# Editing a minibinder against a Bacillus ParB/Sulfiredoxin domain-containing protein

Target sequence, possibly one domain of the protein: MFDTTTNLKEFVYSDLDRFFNYASKDLTDYPKFQKLIKRYKRELWGFGSFYEETLKSYSIKDLILGMGDQCFAKQFFLGESGELGYYHLTWDIVKLKEIIQENEMIPCSFPVNDLINEALDNGVDLRNIDLERENTEPIIIADHPVAQNHYGGIIIDGNHRIAQAYKKGNRQILVYVLPAFVHMKGLLSNLDVFLFKLAYNLKIIGEGVESLNTITNEKAKKELYDTLFKIIYKI

Starting minibinder, 78 residues: PEKLPEEEILELLEAKIDEIAEELVKKGIREFSDAILIFKLKFLILFEQAHNRYGFVVNNRNAQRLVNYFKNEFLKRR

This is the structural model for those sequences.
């Protein structure tokens, strides 16, 4: 948690002015979205001041190490190559497994070949896979609109199990696909929840405005616009 | 969540899609290229509702089925 947020705060606040200016540059005709973006920037700045004071008071690595192997952290770039900064999200996997159990969620079958590349990108080395280890717990995928794969999600648990299934020649693996409103409950901090909602909303607004600019029918524009406000998260 | 066979859940979702297609046509939306952009957002609402009620999780086959169903029903009605 804090190790992730330290790097984000020191780097991202300087780049967030540029990022929010960039994010709002195409919103001239959409004053309600402009107002939301200004509010998002203020809220994030408030988090930054709080986290700066907290981080000066604590050893971030000591706090994260106290959580053990029960968390998964992933870095997300702002801009196409991180030129506007980056942030991390950290999920408490034990808490997510409890939520899955409490809601009696049912896993679905995914092709291993659809998942293997992300597992490798998450750091699994195929040369070091223990084929005799038996763990058949389903994989956990968190839905996130910034994911650039065809399943629209982030593998947050089970990267090693995917690689093992791949090496064994298994074609299918069981997966829990957690919608955003579910997996946010497993995010480690209020800042993580804010950053997820921010990234979600900015992606939806950006793509929505691109669509609005291509639509010529005014009734279709209004319906798309109204629908966008229904699906973005309250921050 | 209420337990139903996946096919019955899909049929209930298709009934909701009928309502969406009818609503969009009544609102004067005639081009599928416009309608599909709106439908993709409304599908997020349907997905959350189905997940909360039935534990439904969309996969590539089911998503493609529901999008194709929307396309056919919208084009019939416009």
């Amino acid at each position: 948690m804090f190790d992730t947020t330290t790097n984000l705060k020191e780097f991202v606040y300087s780049d967030l002015d540029r990022f929010f200016n960039y994010a709002s540059k195409d919103l001239t005709d959409y004053p309600k979205f402009q107002k939301l973006i200004k509010r998002y920037k203020r809220e994030l700045w408030g988090f930054g001041s709080f986290y700066e004071e907290t981080l000066k008071s604590y050893s971030i690595k000591d706090l994260i190490l106290g959580m053990g192997d029960q968390c998964f952290a992933k870095q997300f770039f702002l801009g196409e190559s991180g030129e506007l900064g980056y942030y991390h999200l950290t999920w408490d996997i034990v808490k997510l497994k409890e939520i899955i159990q409490e809601n009696e969620m049912i896993p679905c079958s995914f092709p291993v070949n659809d998942l293997i590349n992300e597992a490798l990108d998450n750091g699994v080395d195929l040369r070091n896979i223990d084929l005799e280890r038996e763990n058949t717990e389903p994989i956990i995928i968190a839905d996130h609109p910034v994911a650039q794969n065809h399943y629209g999600g982030i593998i947050i648990d089970g990267n090693h199990r995917i690689a093992q299934a791949y090496k064994k020649g298994n074609r299918q693996i069981l997966v829990y696909v957690l919608p955003a409103f579910v997996h946010m409950k497993g995010l480690l901090s209020n800042l993580d929840v804010f950053l997820f909602k921010l990234a979600y909303n900015l992606k939806i607004i950006g793509e929505g405005v691109e669509s609005l600019n291509t639509i010529t029918n005014e009734k279709a524009k209004k319906e798309l616009y109204d629908t966008l406000f229904k699906i973005i998260y309250k921050i | 969540p209420e337990k139903l066979p996946e096919e019955e859940i899909l049929e209930l979702l298709e009934a909701k899609i009928d309502e969406i297609a009818e609503e969009l046509v009544k609102k004067g939306i005639r081009e599928f290229s416009d309608a599909i952009l709106i439908f993709k957002l409304k599908f997020l609402i349907l997905f959350e509702q189905a997940h909360n009620r039935y534990g439904f999780v969309v996969n590539n086959r089911n998503a493609q089925r529901l999008v194709n169903y929307f396309k056919n029903e919208f084009l019939k009605r416009r």

The site is mostly helical. The binder's second helix lies across a hydrophobic stretch of the target that includes Ile215, Ala220, Leu224, Leu228 and Ile231, bordered by the charged Glu223 and Lys230. The end of that helix reaches target Pro179, Phe181 and Val182.

All structures and binding effects here are computed, not measured. Each variant edits the template, meaning the best binder so far.

## Variant 1: D34E and E48D

On the binder's second helix, Asp34 touches target Ile215 and Ala220, and Glu48 touches target Phe181. What happens when one acid is lengthened and the other shortened?

Prediction: The variant is a poorer predicted binder, and the template stands. No reliable binding arrangement emerges. Both charges are preserved, so side-chain geometry probably matters at one or both positions.

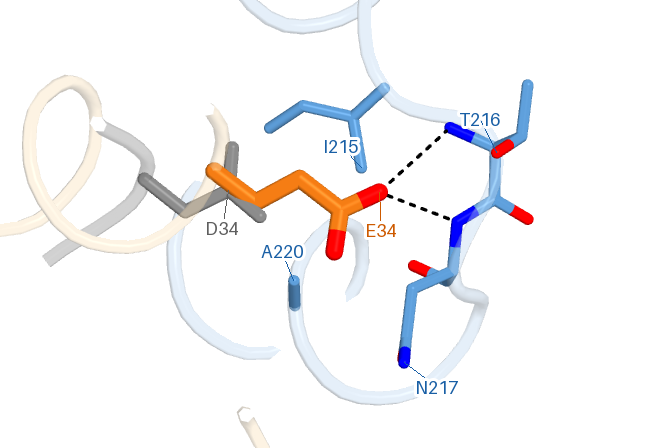
D34E near target Ile215, Thr216, Asn217 and Ala220, with the old side chain gray, the new one orange and target residues blue. The close-ups each come from a single predicted structure, whose polar contacts are dashed; the discussion ignores those that don't recur across predictions.

## Variant 2: I29M and L41I

Binder Ile29, in a loop, meets target Ala220 and Glu223. Leu41, midway along the binder's second helix, rests against target Leu224, Thr227, Leu228 and Ile231. How do other hydrophobic shapes fare?

Prediction: Predicted affinity falls sharply, and neither edit is kept. The binder cannot be placed with confidence. Isoleucine branches near the backbone and may suit the helix less than leucine, but the loop edit could also be responsible.

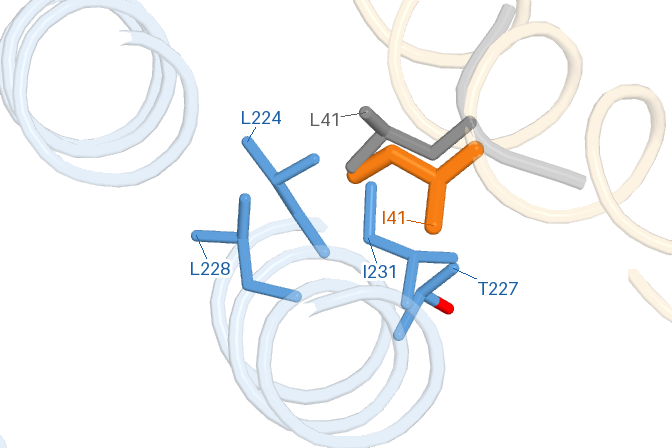
L41I, overlaid on the template's pose, with target Leu224, Thr227, Leu228 and Ile231.

## Variant 3: I29F and I38K

Binder Ile29 and Ile38 both touch target Ala220 and Glu223, and Ile38, on the second helix, also reaches target Leu224. What do a ring and a positive charge do here?

Prediction: This is a much poorer predicted binder, with no dependable pose, and it is dropped. Burying lysine against nonpolar side chains is probably costly, though phenylalanine might also crowd the loop.

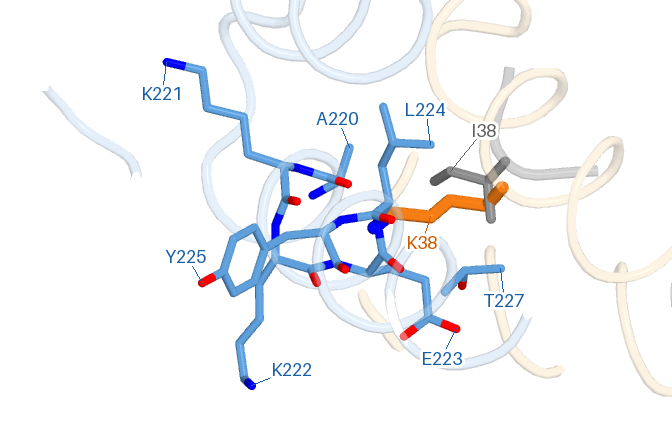
I38K, overlaid on the template's pose, near target Ala220, Glu223, Leu224 and Thr227.

## Variant 4: F47E and R61A

Phe47, on the binder's second helix, lies against target Pro179. Arg61, on its third, has no lasting target contact. What follows from these edits, which both make the binder more negative?

Prediction: Predicted affinity rises, and this becomes the template. Binder Glu47 now touches target Phe181. Elsewhere, binder His51 gains a hydrogen bond to target Lys185, and binder Val57 meets target Pro179. This end of the interface may settle more snugly, but neither edit can be credited alone.

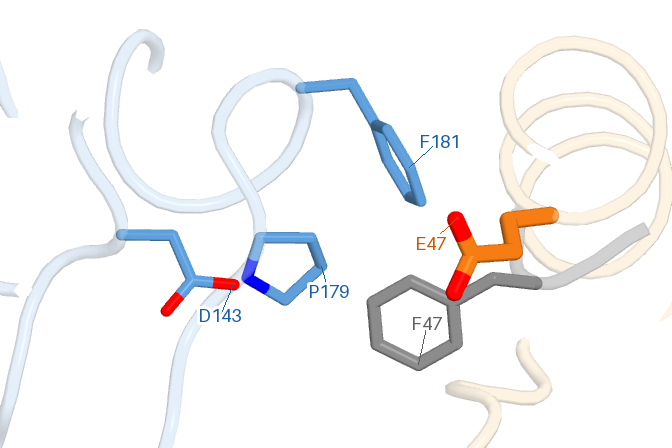
F47E with target Asp143, Pro179 and Phe181.

## Variant 5: L41H and Y69H

Binder Leu41 contacts target Leu224, Thr227, Leu228 and Ile231, while Tyr69, on the binder's third helix, makes no regular contact. What does histidine do at both positions?

Prediction: The result is a better predicted binder, and both edits carry forward. Binder His41 keeps leucine's partners except target Thr227, and binder Val57 picks up target Asn103. The contacts do not readily explain a gain with a more polar residue in this hydrophobic spot, and Y69H may contribute.

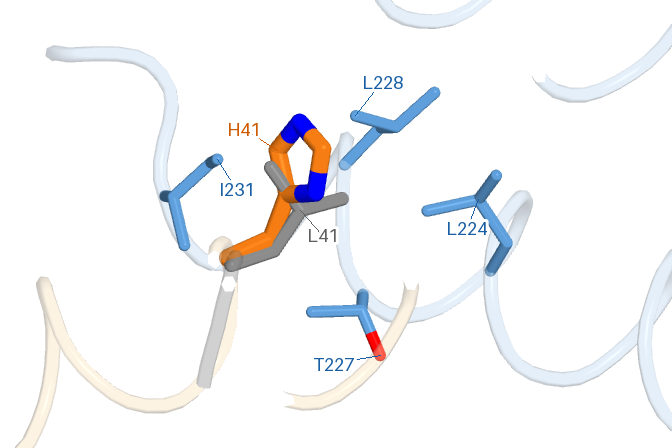
L41H with target Leu224, Thr227, Leu228 and Ile231.

## Variant 6: I45V

Ile45, on the binder's second helix, sits against target Lys230 and Ile231. Does removing one carbon matter?

Prediction: Predicted affinity falls steeply, so Ile45 stays. Valine only grazes target Ile231. Although binder Leu37 gains target Ser211, binder Ile29 and Glu47 lose target Lys219 and Phe181, respectively. Valine seems too short to fill the space, which may shift the whole helix.

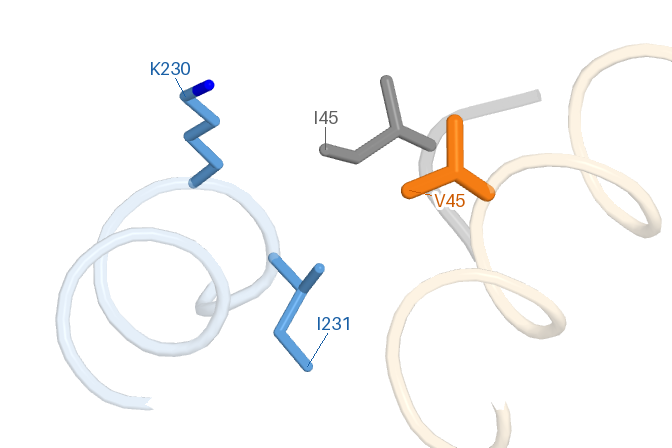
I45V beside target Lys230 and Ile231.

## Variant 7: H51F

His51, late in the binder's second helix, touches target Phe181 and hydrogen-bonds to target Lys185. How does a nonpolar ring compare?

Prediction: Phenylalanine gives a better predicted binder and enters the template. It gives up the hydrogen bond but nestles against target Asn103, Phe181 and Val182. Broader packing on this largely hydrophobic patch probably outweighs that bond, along with lost contacts from binder Ile29 to target Lys219 and binder Val57 to target Asn103.

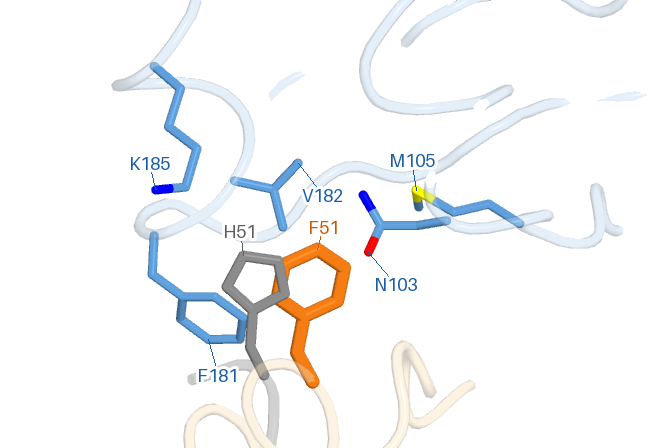
H51F among target Asn103, Met105, Phe181, Val182 and Lys185.

## Variant 8: L24F and L37M

Leu24, on the binder's first helix, touches target Glu223. Leu37, on its second, touches target Ser211 and Ile215. What is the effect of a ring and a more flexible chain?

Prediction: Predicted affinity is about the same, and the template is retained. Both new side chains keep the old partners, suggesting that these positions tolerate some variety in hydrophobic shape.

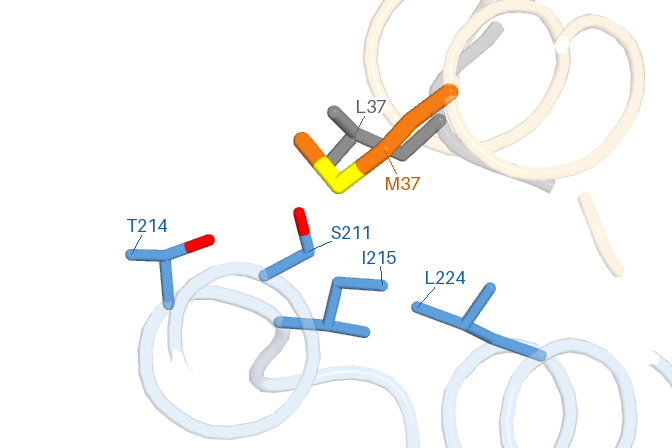
L37M with target Ser211, Thr214, Ile215 and Leu224.

## Variant 9: I45W

In the current template, binder Ile45 rests on target Ile231. What if it becomes the much larger tryptophan?

Prediction: Tryptophan makes a poorer predicted binder and is not kept. Despite its size, it hardly reaches target Ile231. Together with the valine result, this suggests that the position depends on a matching shape more than on hydrophobic bulk.

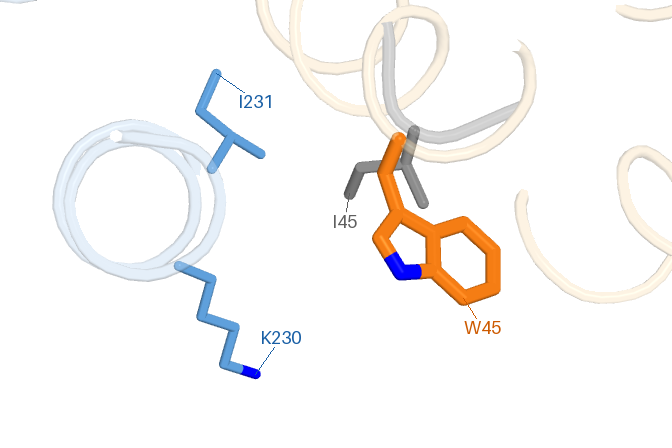
I45W beside target Lys230 and Ile231.

## Variant 10: K42F

Lys42, on the binder's second helix, lies against target Glu223 and forms a salt bridge with it, but is also near the target's positive Lys230. How does an uncharged ring fare?

Prediction: There is a large fall in predicted affinity, and Lys42 remains. The binder's placement becomes uncertain. The salt bridge is probably worth more than relief from the nearby like charge, although the ring may also fit badly.

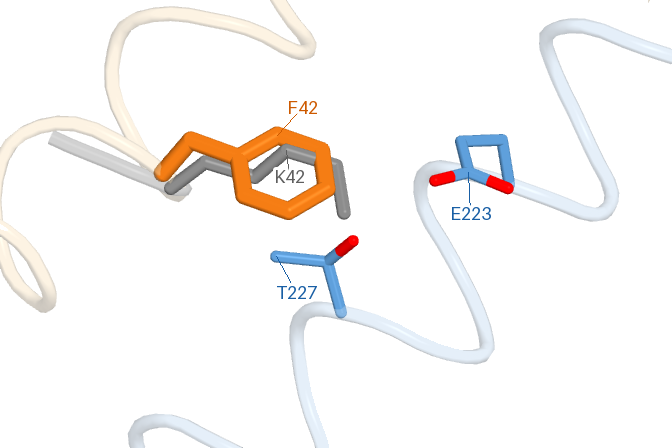
K42F near target Glu223 and Thr227.

## Variant 11: L37E and G55S

Binder Leu37 contacts target Ser211 and Ile215, while Gly55, in a binder loop, just brushes target Asn103. What comes of adding polar side chains at both?

Prediction: Predicted affinity holds roughly level, so the template is unchanged. Binder Glu37 only skims target Ser211 and Leu224, whereas binder Ser55 touches and hydrogen-bonds to target Asn103. A loss and a gain may cancel, or both may be small.

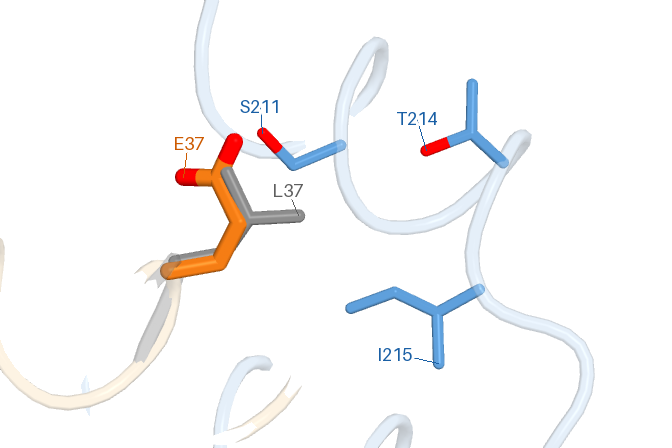
L37E with target Ser211, Thr214 and Ile215.

## Variant 12: D34E and E48I

Binder Asp34 sits by target Ile215 and Ala220, and binder Glu48 by target Phe181. What happens with a longer acid at the first position and a hydrophobic residue at the second?

Prediction: The pair yields a far poorer predicted binder and is discarded. Both residues keep their partners, and binder Glu34 even adds hydrogen bonds to the backbone of target Thr216 and Asn217, so the contacts do not explain the fall. As in variant 1, either position could be responsible.

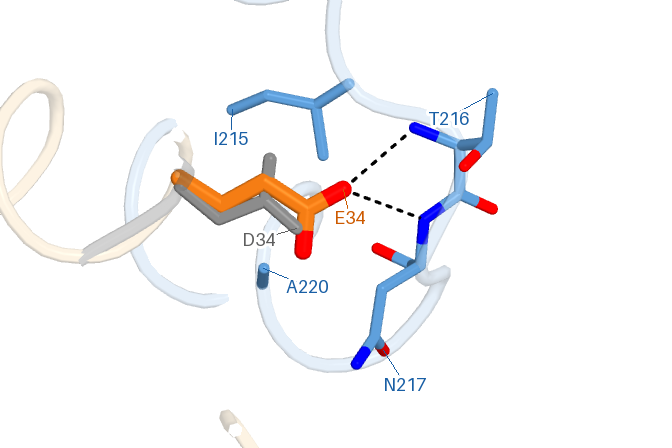
D34E with target Ile215, Thr216, Asn217 and Ala220.

## Variant 13: H41L and L44M

Binder His41 touches target Leu224, Leu228 and Ile231. One helical turn along, binder Leu44 only grazes target Tyr200, Ile204 and Ile231. What results from restoring leucine and introducing methionine?

Prediction: Predicted affinity rises, and the template takes both edits. Binder Leu41 regains target Thr227, and binder Met44 settles against target Tyr200 and Ile231. Leucine plausibly suits the nonpolar surroundings while methionine's longer reach closes a gap, but their shares cannot be separated.

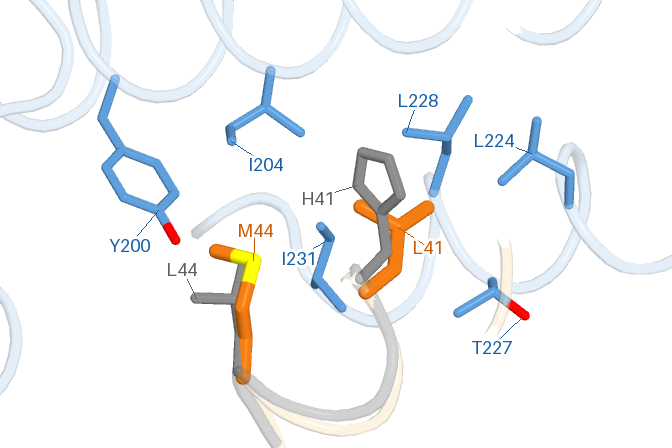
H41L and L44M with target Tyr200, Ile204, Leu224, Thr227, Leu228 and Ile231.

## Variant 14: E48R

Binder Glu48 lies against target Phe181. What does a longer side chain of opposite charge do?

Prediction: Arginine makes a much poorer predicted binder, so Glu48 stays. The new side chain touches target Phe181, Ile231 and Tyr233, and hydrogen-bonds to target Tyr200 and the Ile231 backbone. Meanwhile, binder Met44 loses target Tyr200. Arginine may disrupt that packing, or its charge may be unwelcome: added contacts need not mean stronger predicted binding.

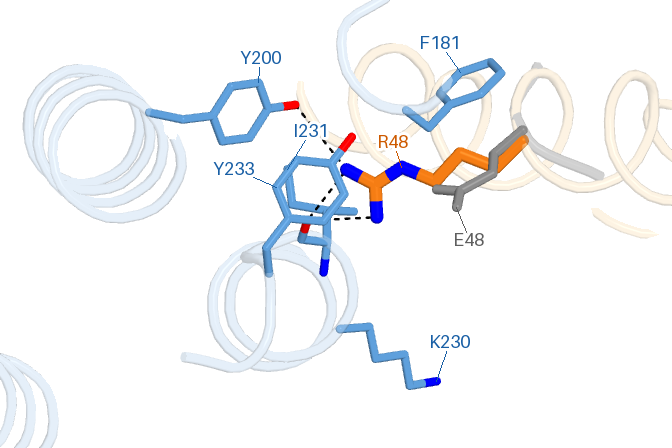
E48R among target Phe181, Tyr200, Lys230, Ile231 and Tyr233.

## Variant 15: M44V

Binder Met44 spans target Tyr200 and Ile231. How does a short, branched side chain compare?

Prediction: Predicted affinity falls a long way, and the template keeps Met44. Valine scarcely reaches target Tyr200 and loses Ile231. This single edit supports the idea that reach matters here, though valine's weaker preference for helices may add to the cost.

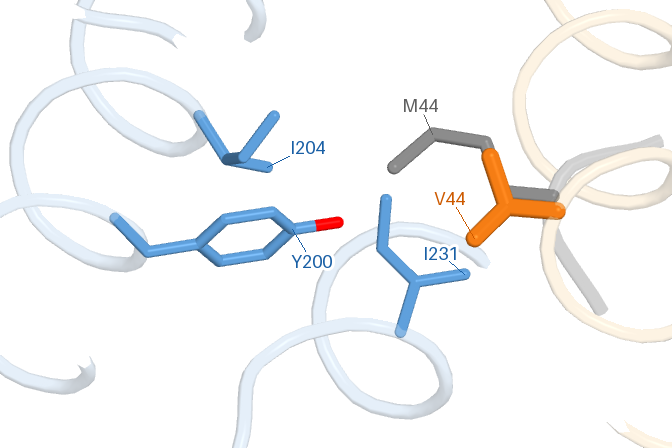
M44V with target Tyr200, Ile204 and Ile231.

## The resulting design

Variant 13 is the best overall, a far better predicted binder than the start, with a confidently modelled interface. It carries L44M, F47E, H51F, R61A and Y69H, with position 41 back at leucine.

Final sequence: PEKLPEEEILELLEAKIDEIAEELVKKGIREFSDAILIFKLKFMILEEQAFNRYGFVVNNANAQRLVNHFKNEFLKRR

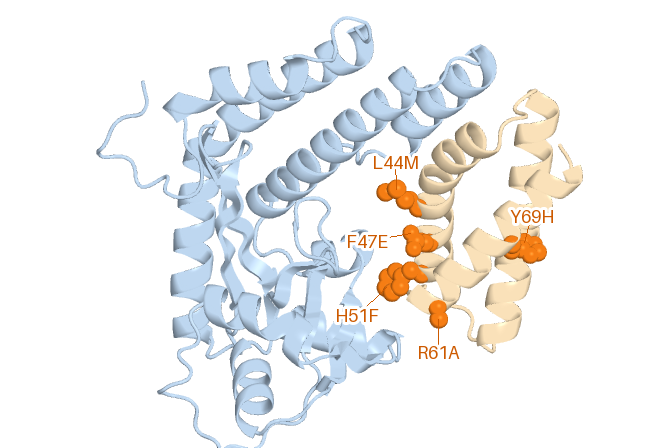
The final complex, with the target pale blue, the binder pale orange and side chains that differ from the start as orange spheres.

## What this target wants

The predictions favor a binder helix with well-fitted hydrophobic side chains: Ile38 and Leu41 against target Leu224, a long Met44 reaching target Tyr200 and Ile231, Ile45 on target Ile231, and Phe51 over target Phe181 and Val182. Single edits support the choices at 44, 45 and 51, while the evidence at 38 and 41 comes from paired edits.

Around this core, they favor binder Lys42 paired with target Glu223, and binder Glu48 beside target Phe181. Glu47 and Asp34 also belong to the preferred binder, though neither is tested alone. Binder positions 24 and 37 appear more forgiving.

The predictions argue against valine at binder position 44 or 45, tryptophan at 45, an aromatic ring in place of the salt bridge at 42, arginine at 48 and, less certainly, a buried charge at 38.